Biochemist: How does a minibinder grip a surface that mixes hydrophobic side chains, many lysines and an exposed strand edge? That is the problem posed by this site on the bacterial endoribonuclease YoeB.

The target sequence is MKKVAFEPEAFEQLGEWGKEDKKVFKKILELIKDIQREPFSGIGKPEPLKYEFQGYWSRRITNEHRLVYKIEEDLLIILSCKYHYDL

The starting binder is LNKLARLAHILYEILKEYPEIEPDFLFELEIEEEENGKLSYTFILKFRFDGEEFEIRVKVPEEKDDGEPYTEEEKEEIRKMFEKVKKEVEKR

In silico complex, binder last:
């Protein structure tokens, strides 16, 4: 799995991180690499989401921010990389 | 990966200058291992118009990430990629 897709809102958030906090940007890339190695376990306390987000997973970027993603066949899709959901 | 982080922001800002492209694009990041064992990152903006797919690709090899900001010349080269896609969209 060498390719990652970002939904439009996730791309906006990634661009904001690239400007405002490069440590967060680098953490997001670290998480993506770890998801590509092992989608459902590893760093960032991977957790499945519930209800309307069933099928999505979350990994911790910081105390305040989460990487929300899903795997469809062989494509990693990022739904969000800012804020978090209490589900 | 300071230059890659700046590129993410730059691509988002330039995309706003081209509303013809923005609403229906897909953003991808491609990560490849080069012969020297270092990684290379490619940002890809894809969009479909009238059944055809167009894309803009900007590659940043890890070994070339010198931490410097993008120059206006480098940004203009990126804008030219957007202009080329805009012209293709306008032909349709």
């Amino acid at each position: 799995m060498k390719k990652v897709a970002f939904e439009p809102e996730a791309f906006e958030q990634l661009g904001e991180w690239g400007k405002e906090d490069k440590k967060v940007f680098k953490k997001i890339l670290e998480l993506i690499k770890d998801i590509q190695r092992e989608p459902f376990s590893g760093i960032g306390k991977p957790e499945p989401l519930k209800y309307e987000f069933q099928g999505y997973w979350s990994r911790r970027i910081t105390n305040e921010h989460r990487l929300v993603y899903k795997i469809e066949e062989d494509l990693l899709i990022i739904l969000s990389c800012k804020y978090h959901y209490d589900l | 990966l300071n230059k890659l982080a700046r590129l993410a922001h730059i691509l988002y800002e330039i995309l706003k200058e081209y509303p013809e492209i923005e609403p229906d694009f897909l953003f991808e990041l491609e990560i490849e291992e080069e012969e020297n064992g270092k990684l290379s990152y490619t940002f890809i903006l894809k969009f479909r118009f009238d059944g055809e797919e167009f894309e803009i690709r900007v590659k940043v090899p890890e070994e070339k990430d010198d931490g410097e900001p993008y120059t206006e010349e480098e940004k203009e080269e990126i804008r030219k990629m957007f202009e080329k896609v805009k012209k293709e969209v306008e032909k349709r």

Structural biologist: The binder lays its first helix against the target's helices and pairs its first strand with the target's edge strand. Every structure and outcome here is a prediction, with no measured affinity behind it.

Biochemist: Should A8F+F27L be considered a predicted gain of binding?

Structural biologist: No, it is predicted to lose heavily. In the binder's helix, F8 reaches target F6, F11 and F25 as well as L14, while L27 keeps the strand's backbone hydrogen bond to target F6. But binder N2 loses target K22 and K26, so the ring may be displacing the helix. The starting design stays.

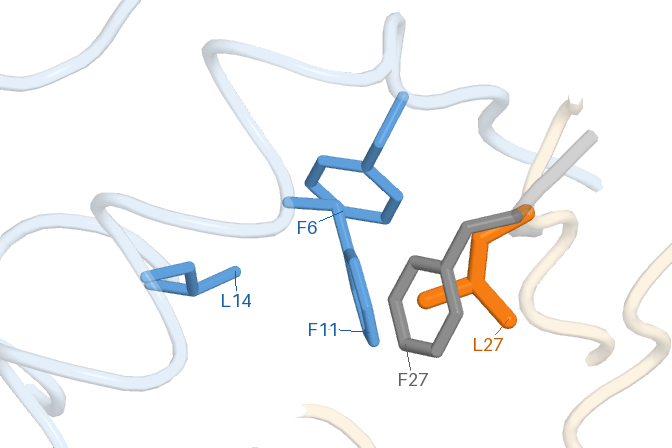
F27L is shown near target F6, F11 and L14, with the old side chain gray, the new one orange and target residues blue. The close-ups each come from a single predicted structure, whose polar contacts are dashed; some don't hold up in repeat predictions, and the text doesn't count them.

Biochemist: Is predicted binding increased, decreased or unchanged by Y12A+F27V?

Structural biologist: Increased, making this the best design so far. A12 gives up the tyrosine's hydrogen bond to target E12, but both smaller residues still touch target F11, and binder L11 and L15 now join them. Removing two rings plausibly lets the binder close around that phenylalanine.

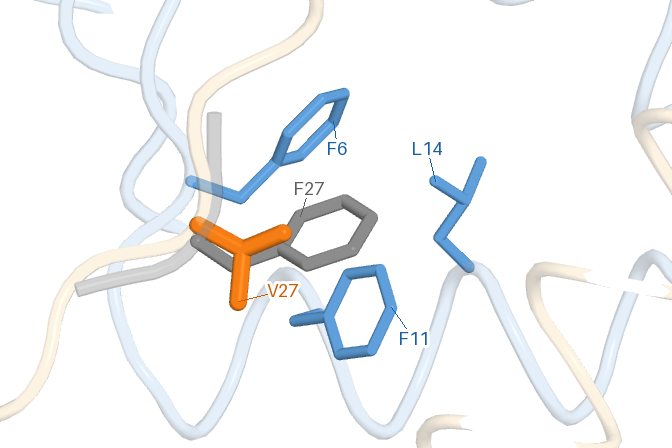
F27V is shown with target F6, F11 and L14.

Biochemist: Is L15G+L29W likely to harm binding?

Structural biologist: Yes, the predicted harm is severe, and no reliable bound arrangement emerges. Binder L15 had covered target F11, and binder L29 had paired with target V4. Glycine may weaken the helix and tryptophan may crowd the strand, so both are discarded.

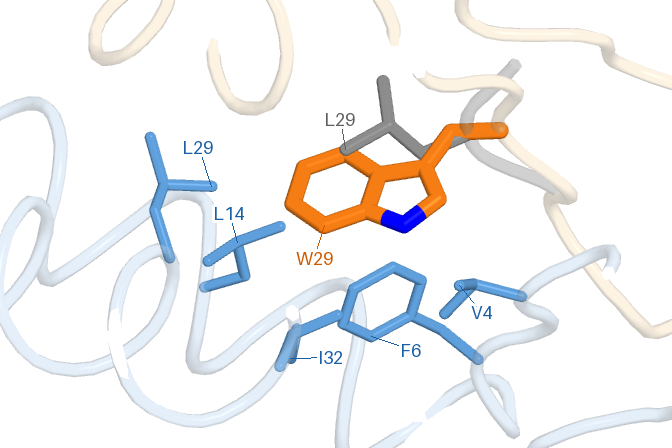
L29W is shown with target V4, F6, L14, L29 and I32.

Biochemist: How does modelled binding shift, if at all, with F25Y+E28I?

Structural biologist: It shifts upward, and both substitutions are kept. The binder's loop residue Y25 rests on target P8, as the phenylalanine did. I28 adds target K3 to its contact with target A5, and binder E30 forms a salt bridge with K3, although binder K16 loses one with target E12. Isoleucine suits a strand, which may help, but the two effects cannot be separated.

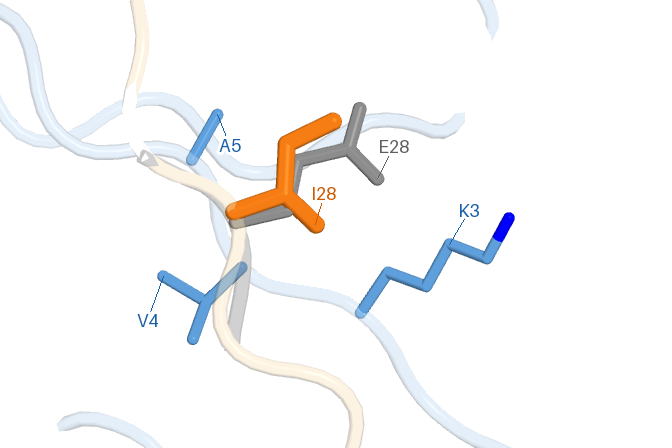
E28I is shown with target K3, V4 and A5.

Biochemist: Up, down or flat: predicted binding after A12G+V27I?

Structural biologist: Flat. G12 only grazes target F11, while binder A8 picks up a contact with it. I27 retains valine's packing on F11 and its backbone bond to target F6. The pair seems tolerated but is not adopted.

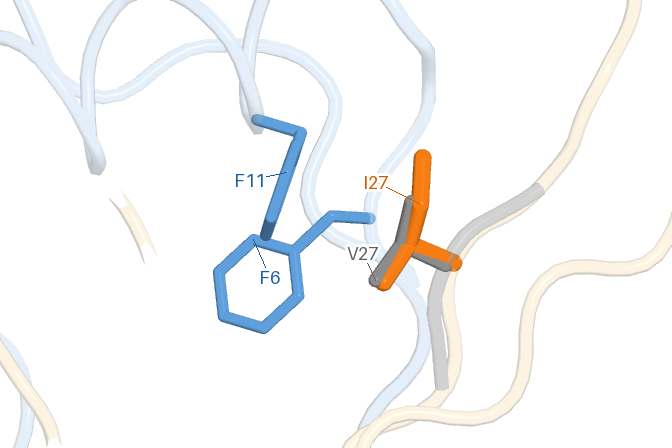
V27I is shown with target F6 and F11.

Biochemist: Does L1M+A8F count as a computed gain of binding?

Structural biologist: No, it loses in the prediction. At the binder's tip, M1 keeps target L29 but releases K26. F8 again spreads across the target's aromatic residues, while binder L4 loses target F25 and binder F43 loses target F11. The ring seems to gain contacts at its neighbours' expense.

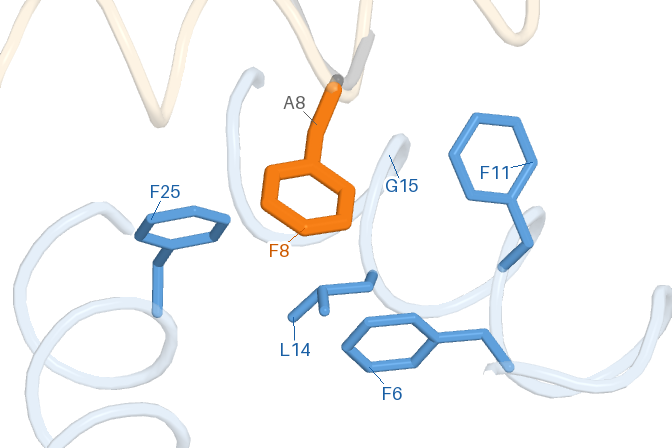
A8F is shown with target F6, F11, L14, G15 and F25.

Biochemist: How would you classify the predicted effect of A8K+F43Y?

Structural biologist: Binding is greatly decreased, with no dependable complex to inspect. Binder A8 had faced target L14 and F25, and F43, on the second strand, had met target F11. Burying a charge or a hydroxyl in that greasy patch could be costly.

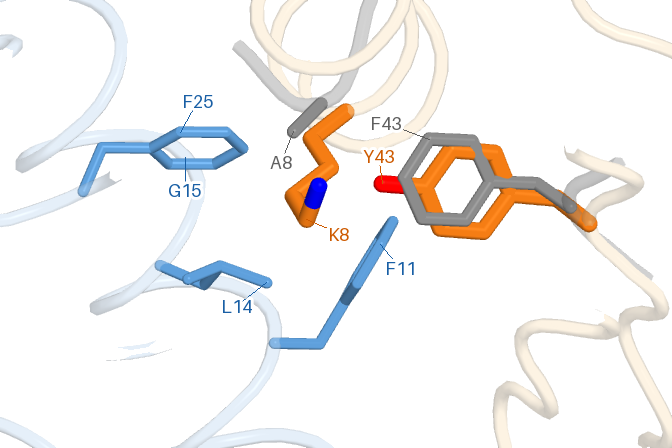
A8K+F43Y is shown with target F11, L14, G15 and F25.

Biochemist: Would you expect L4R+A8S to be harmful?

Structural biologist: Yes, very harmful in the prediction. R4 keeps target F25 and reaches target L29, which binder L1 loses. S8 holds target L14 but trades F25 for F11. Serine is polar and a poorer helix former than alanine, and arginine brings positive charge toward a lysine-rich helix, so either could contribute.

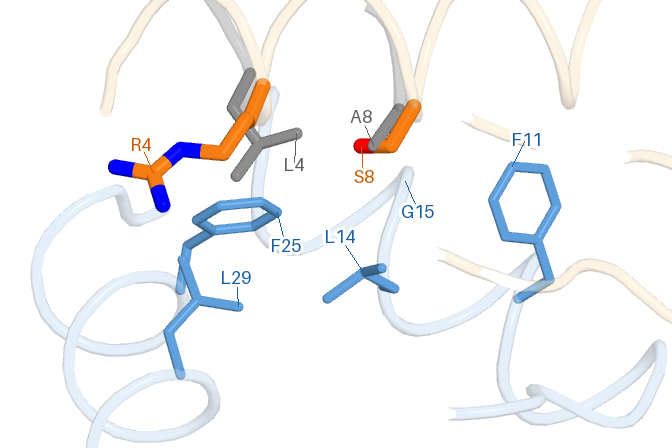
L4R+A8S is shown with target F11, L14, G15, F25 and L29.

Biochemist: Does predicted binding move with L1M+I28N?

Structural biologist: It doesn't shift appreciably, so the best design so far stands. M1 again touches only target L29, and N28 loses target K3 and merely brushes V4 and A5. Isoleucine thus looks dispensable at binder position 28. The result also points to A8F as the likelier culprit in L1M+A8F.

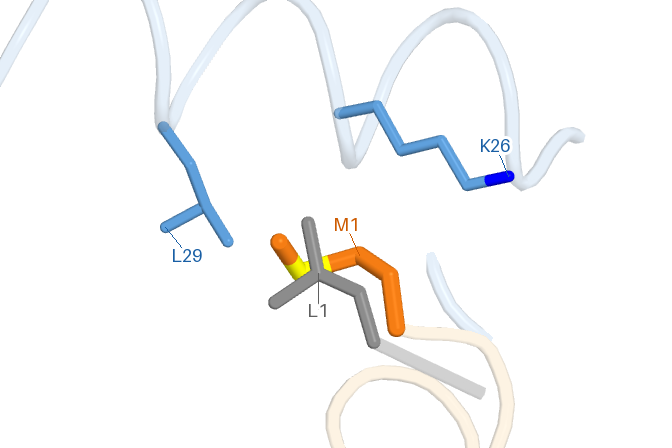
L1M is shown with target K26 and L29.

Biochemist: Up, down or flat in the model after H9G+E30P?

Structural biologist: Far down, and the binder sits differently. Binder H9 had lain against target G15 and K19, and E30 had touched target M1 and formed the K3 salt bridge. Neither replacement holds a lasting contact. Glycine tends to loosen helices and proline interrupts strands, so both halves of the interface may suffer.

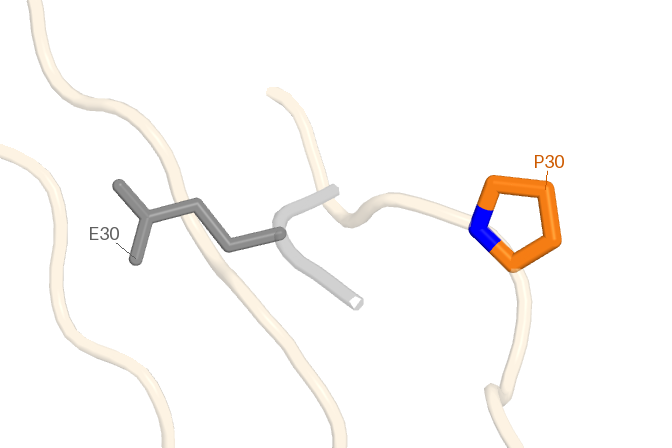
E30P is shown with the old binder laid onto the new pose and no target residue close enough to draw.

Biochemist: Is D24T+L26K a predicted gain-of-binding variant?

Structural biologist: No, it is expected to lose binding. The binder's loop at position 24 drops a marginal contact with target P8. On the strand, K26 stays beside target E7 without forming a salt bridge and loses the leucine's packing on target A5, which may explain the decline.

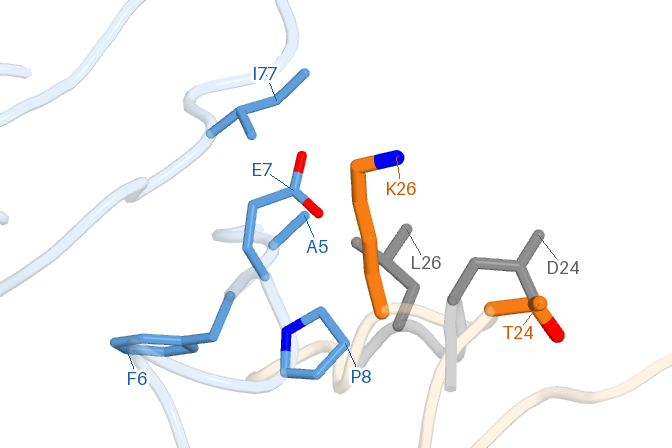
D24T+L26K is shown with target A5, F6, E7, P8 and I77.

Biochemist: Increased, decreased or unchanged: what is predicted for P69E+K75L?

Structural biologist: Increased, and both carry forward. Binder position 69 is in a loop and 75 is in the second helix. Neither has a persistent target contact before or after, so the contacts don't explain the gain. An effect on the binder's fold or net charge is conceivable.

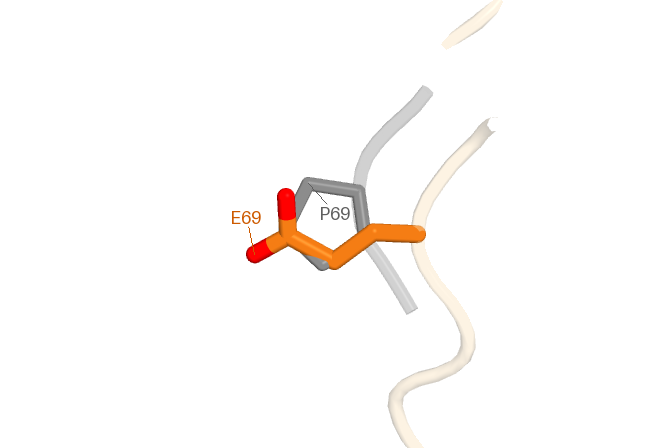
P69E is shown with no target residue near enough to draw.

Biochemist: Is N2W+A5M likely to hurt?

Structural biologist: Yes, it is predicted to harm binding. W2 loses the asparagine's contact with target K22. M5 meets the same target G18, K22 and F25 as alanine did, while binder L1 moves off target L29 onto K22 and F25. The extra bulk may reseat this end of the helix.

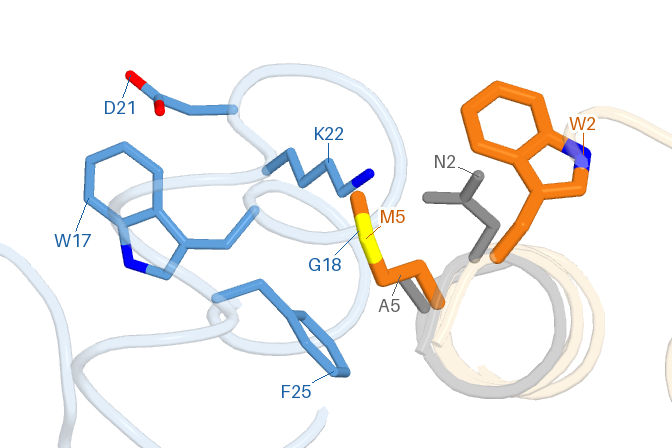
N2W+A5M is shown with target W17, G18, D21, K22 and F25.

Biochemist: Which way, if any, does computed binding shift with H9L+V27L?

Structural biologist: Sharply downward. L9 keeps target K19 but loses G15, and binder A8 slips from target L14 and F25 onto F11. L27 preserves valine's contacts, so the visible damage is along the helix. Still, leucine at 27 appears in two large losses, and its shape may suit this strand less than valine or isoleucine.

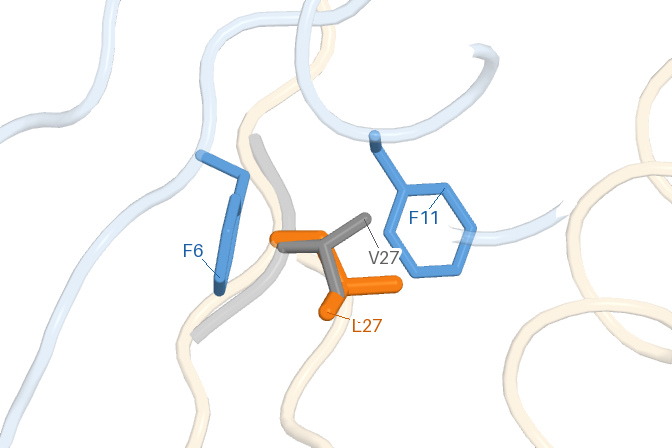
V27L is shown with target F6 and F11.

Biochemist: Is the prediction up, down or flat for L1W+L29F?

Structural biologist: Down, by a lot. W1 keeps the leucine's partners, target K26 and L29. Binder F29 retains the backbone bond to target V4, but its side chain moves from V4 to target L29, and binder I31 loses its backbone bond to target K2. The ring may pry open the end of the strand pairing.

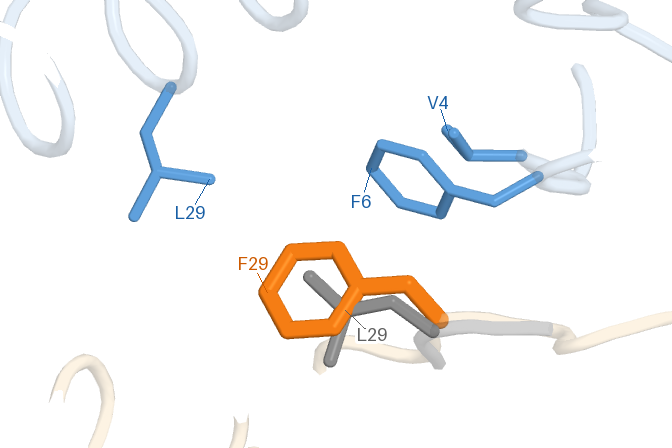
L29F is shown with target V4, F6 and L29.

Biochemist: Should D24E+L26W be considered a gain in modelled binding?

Structural biologist: No, a loss is predicted. E24 lacks the faint contact with target P8, while W26 adds target F6 and I77 to A5 and E7. That broader contact doesn't explain a decline. Both candidates that replace binder D24 fare worse, so the aspartate may matter to its loop.

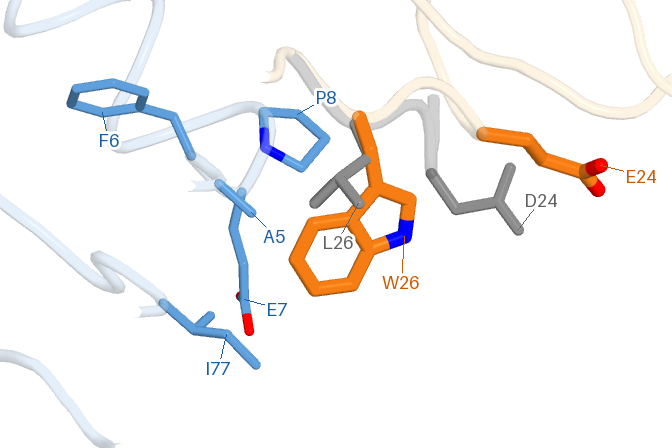
D24E+L26W is shown with target A5, F6, E7, P8 and I77.

Biochemist: How would you classify predicted binding with L4E+L26M?

Structural biologist: Essentially unchanged, so neither is kept. E4 still lies against target F25, M26 adds target F6 to A5 and E7, and binder N2 gains a hydrogen bond to target K26. Position 4 apparently tolerates an acid, perhaps because target lysines are nearby.

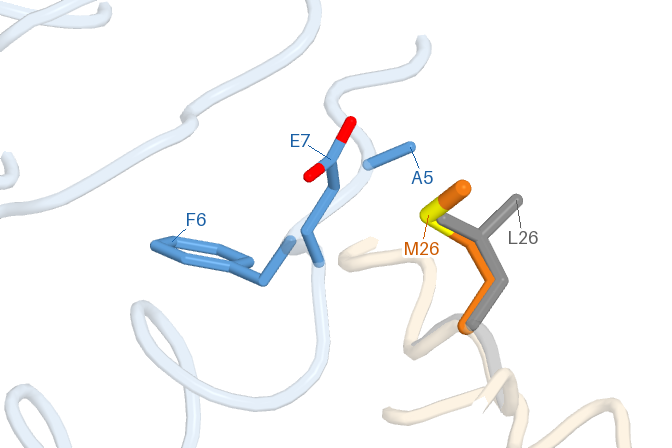
L26M is shown with target A5, F6 and E7.

Biochemist: Which design is best overall?

Structural biologist: The one carrying Y12A+F27V+F25Y+E28I+P69E+K75L. It is predicted to bind far better than the start, with a confidently modelled interface.

Its sequence is LNKLARLAHILAEILKEYPEIEPDYLVILEIEEEENGKLSYTFILKFRFDGEEFEIRVKVPEEKDDGEEYTEEELEEIRKMFEKVKKEVEKR

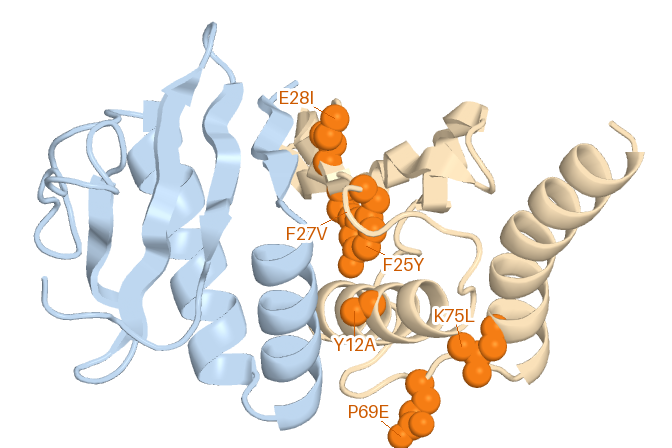
The whole final complex is shown with the target pale blue, the binder pale orange and side chains that differ from the start as orange spheres.

Biochemist: What does this target want from a binder?

Structural biologist: The predictions favor a close-lying helix beside an unbroken strand pairing, though paired substitutions make each position's preference an inference. On the binder's helix, they favor alanine at 5 and 8 against target G18, L14 and F25, histidine at 9 over target G15, and a small residue at 12. Binder L11, A12, L15, V27 and F43 then surround target F11.

On the strand, binder positions 27, 29 and 31 make backbone bonds to target F6, V4 and K2. The predictions favor valine or isoleucine at 27, leucine at 29, leucine or methionine at 26, and glutamate at 30 for target K3. Binder positions 1, 4 and 28 allow some variation.

They disfavor bulk or polarity at binder position 8, aromatic rings at 29, glycine at 9 or 15, proline in the paired strand and replacement of D24. Large side chains that reach more of the target repeatedly accompany weaker predicted binding, so a close fit appears to matter more than reach.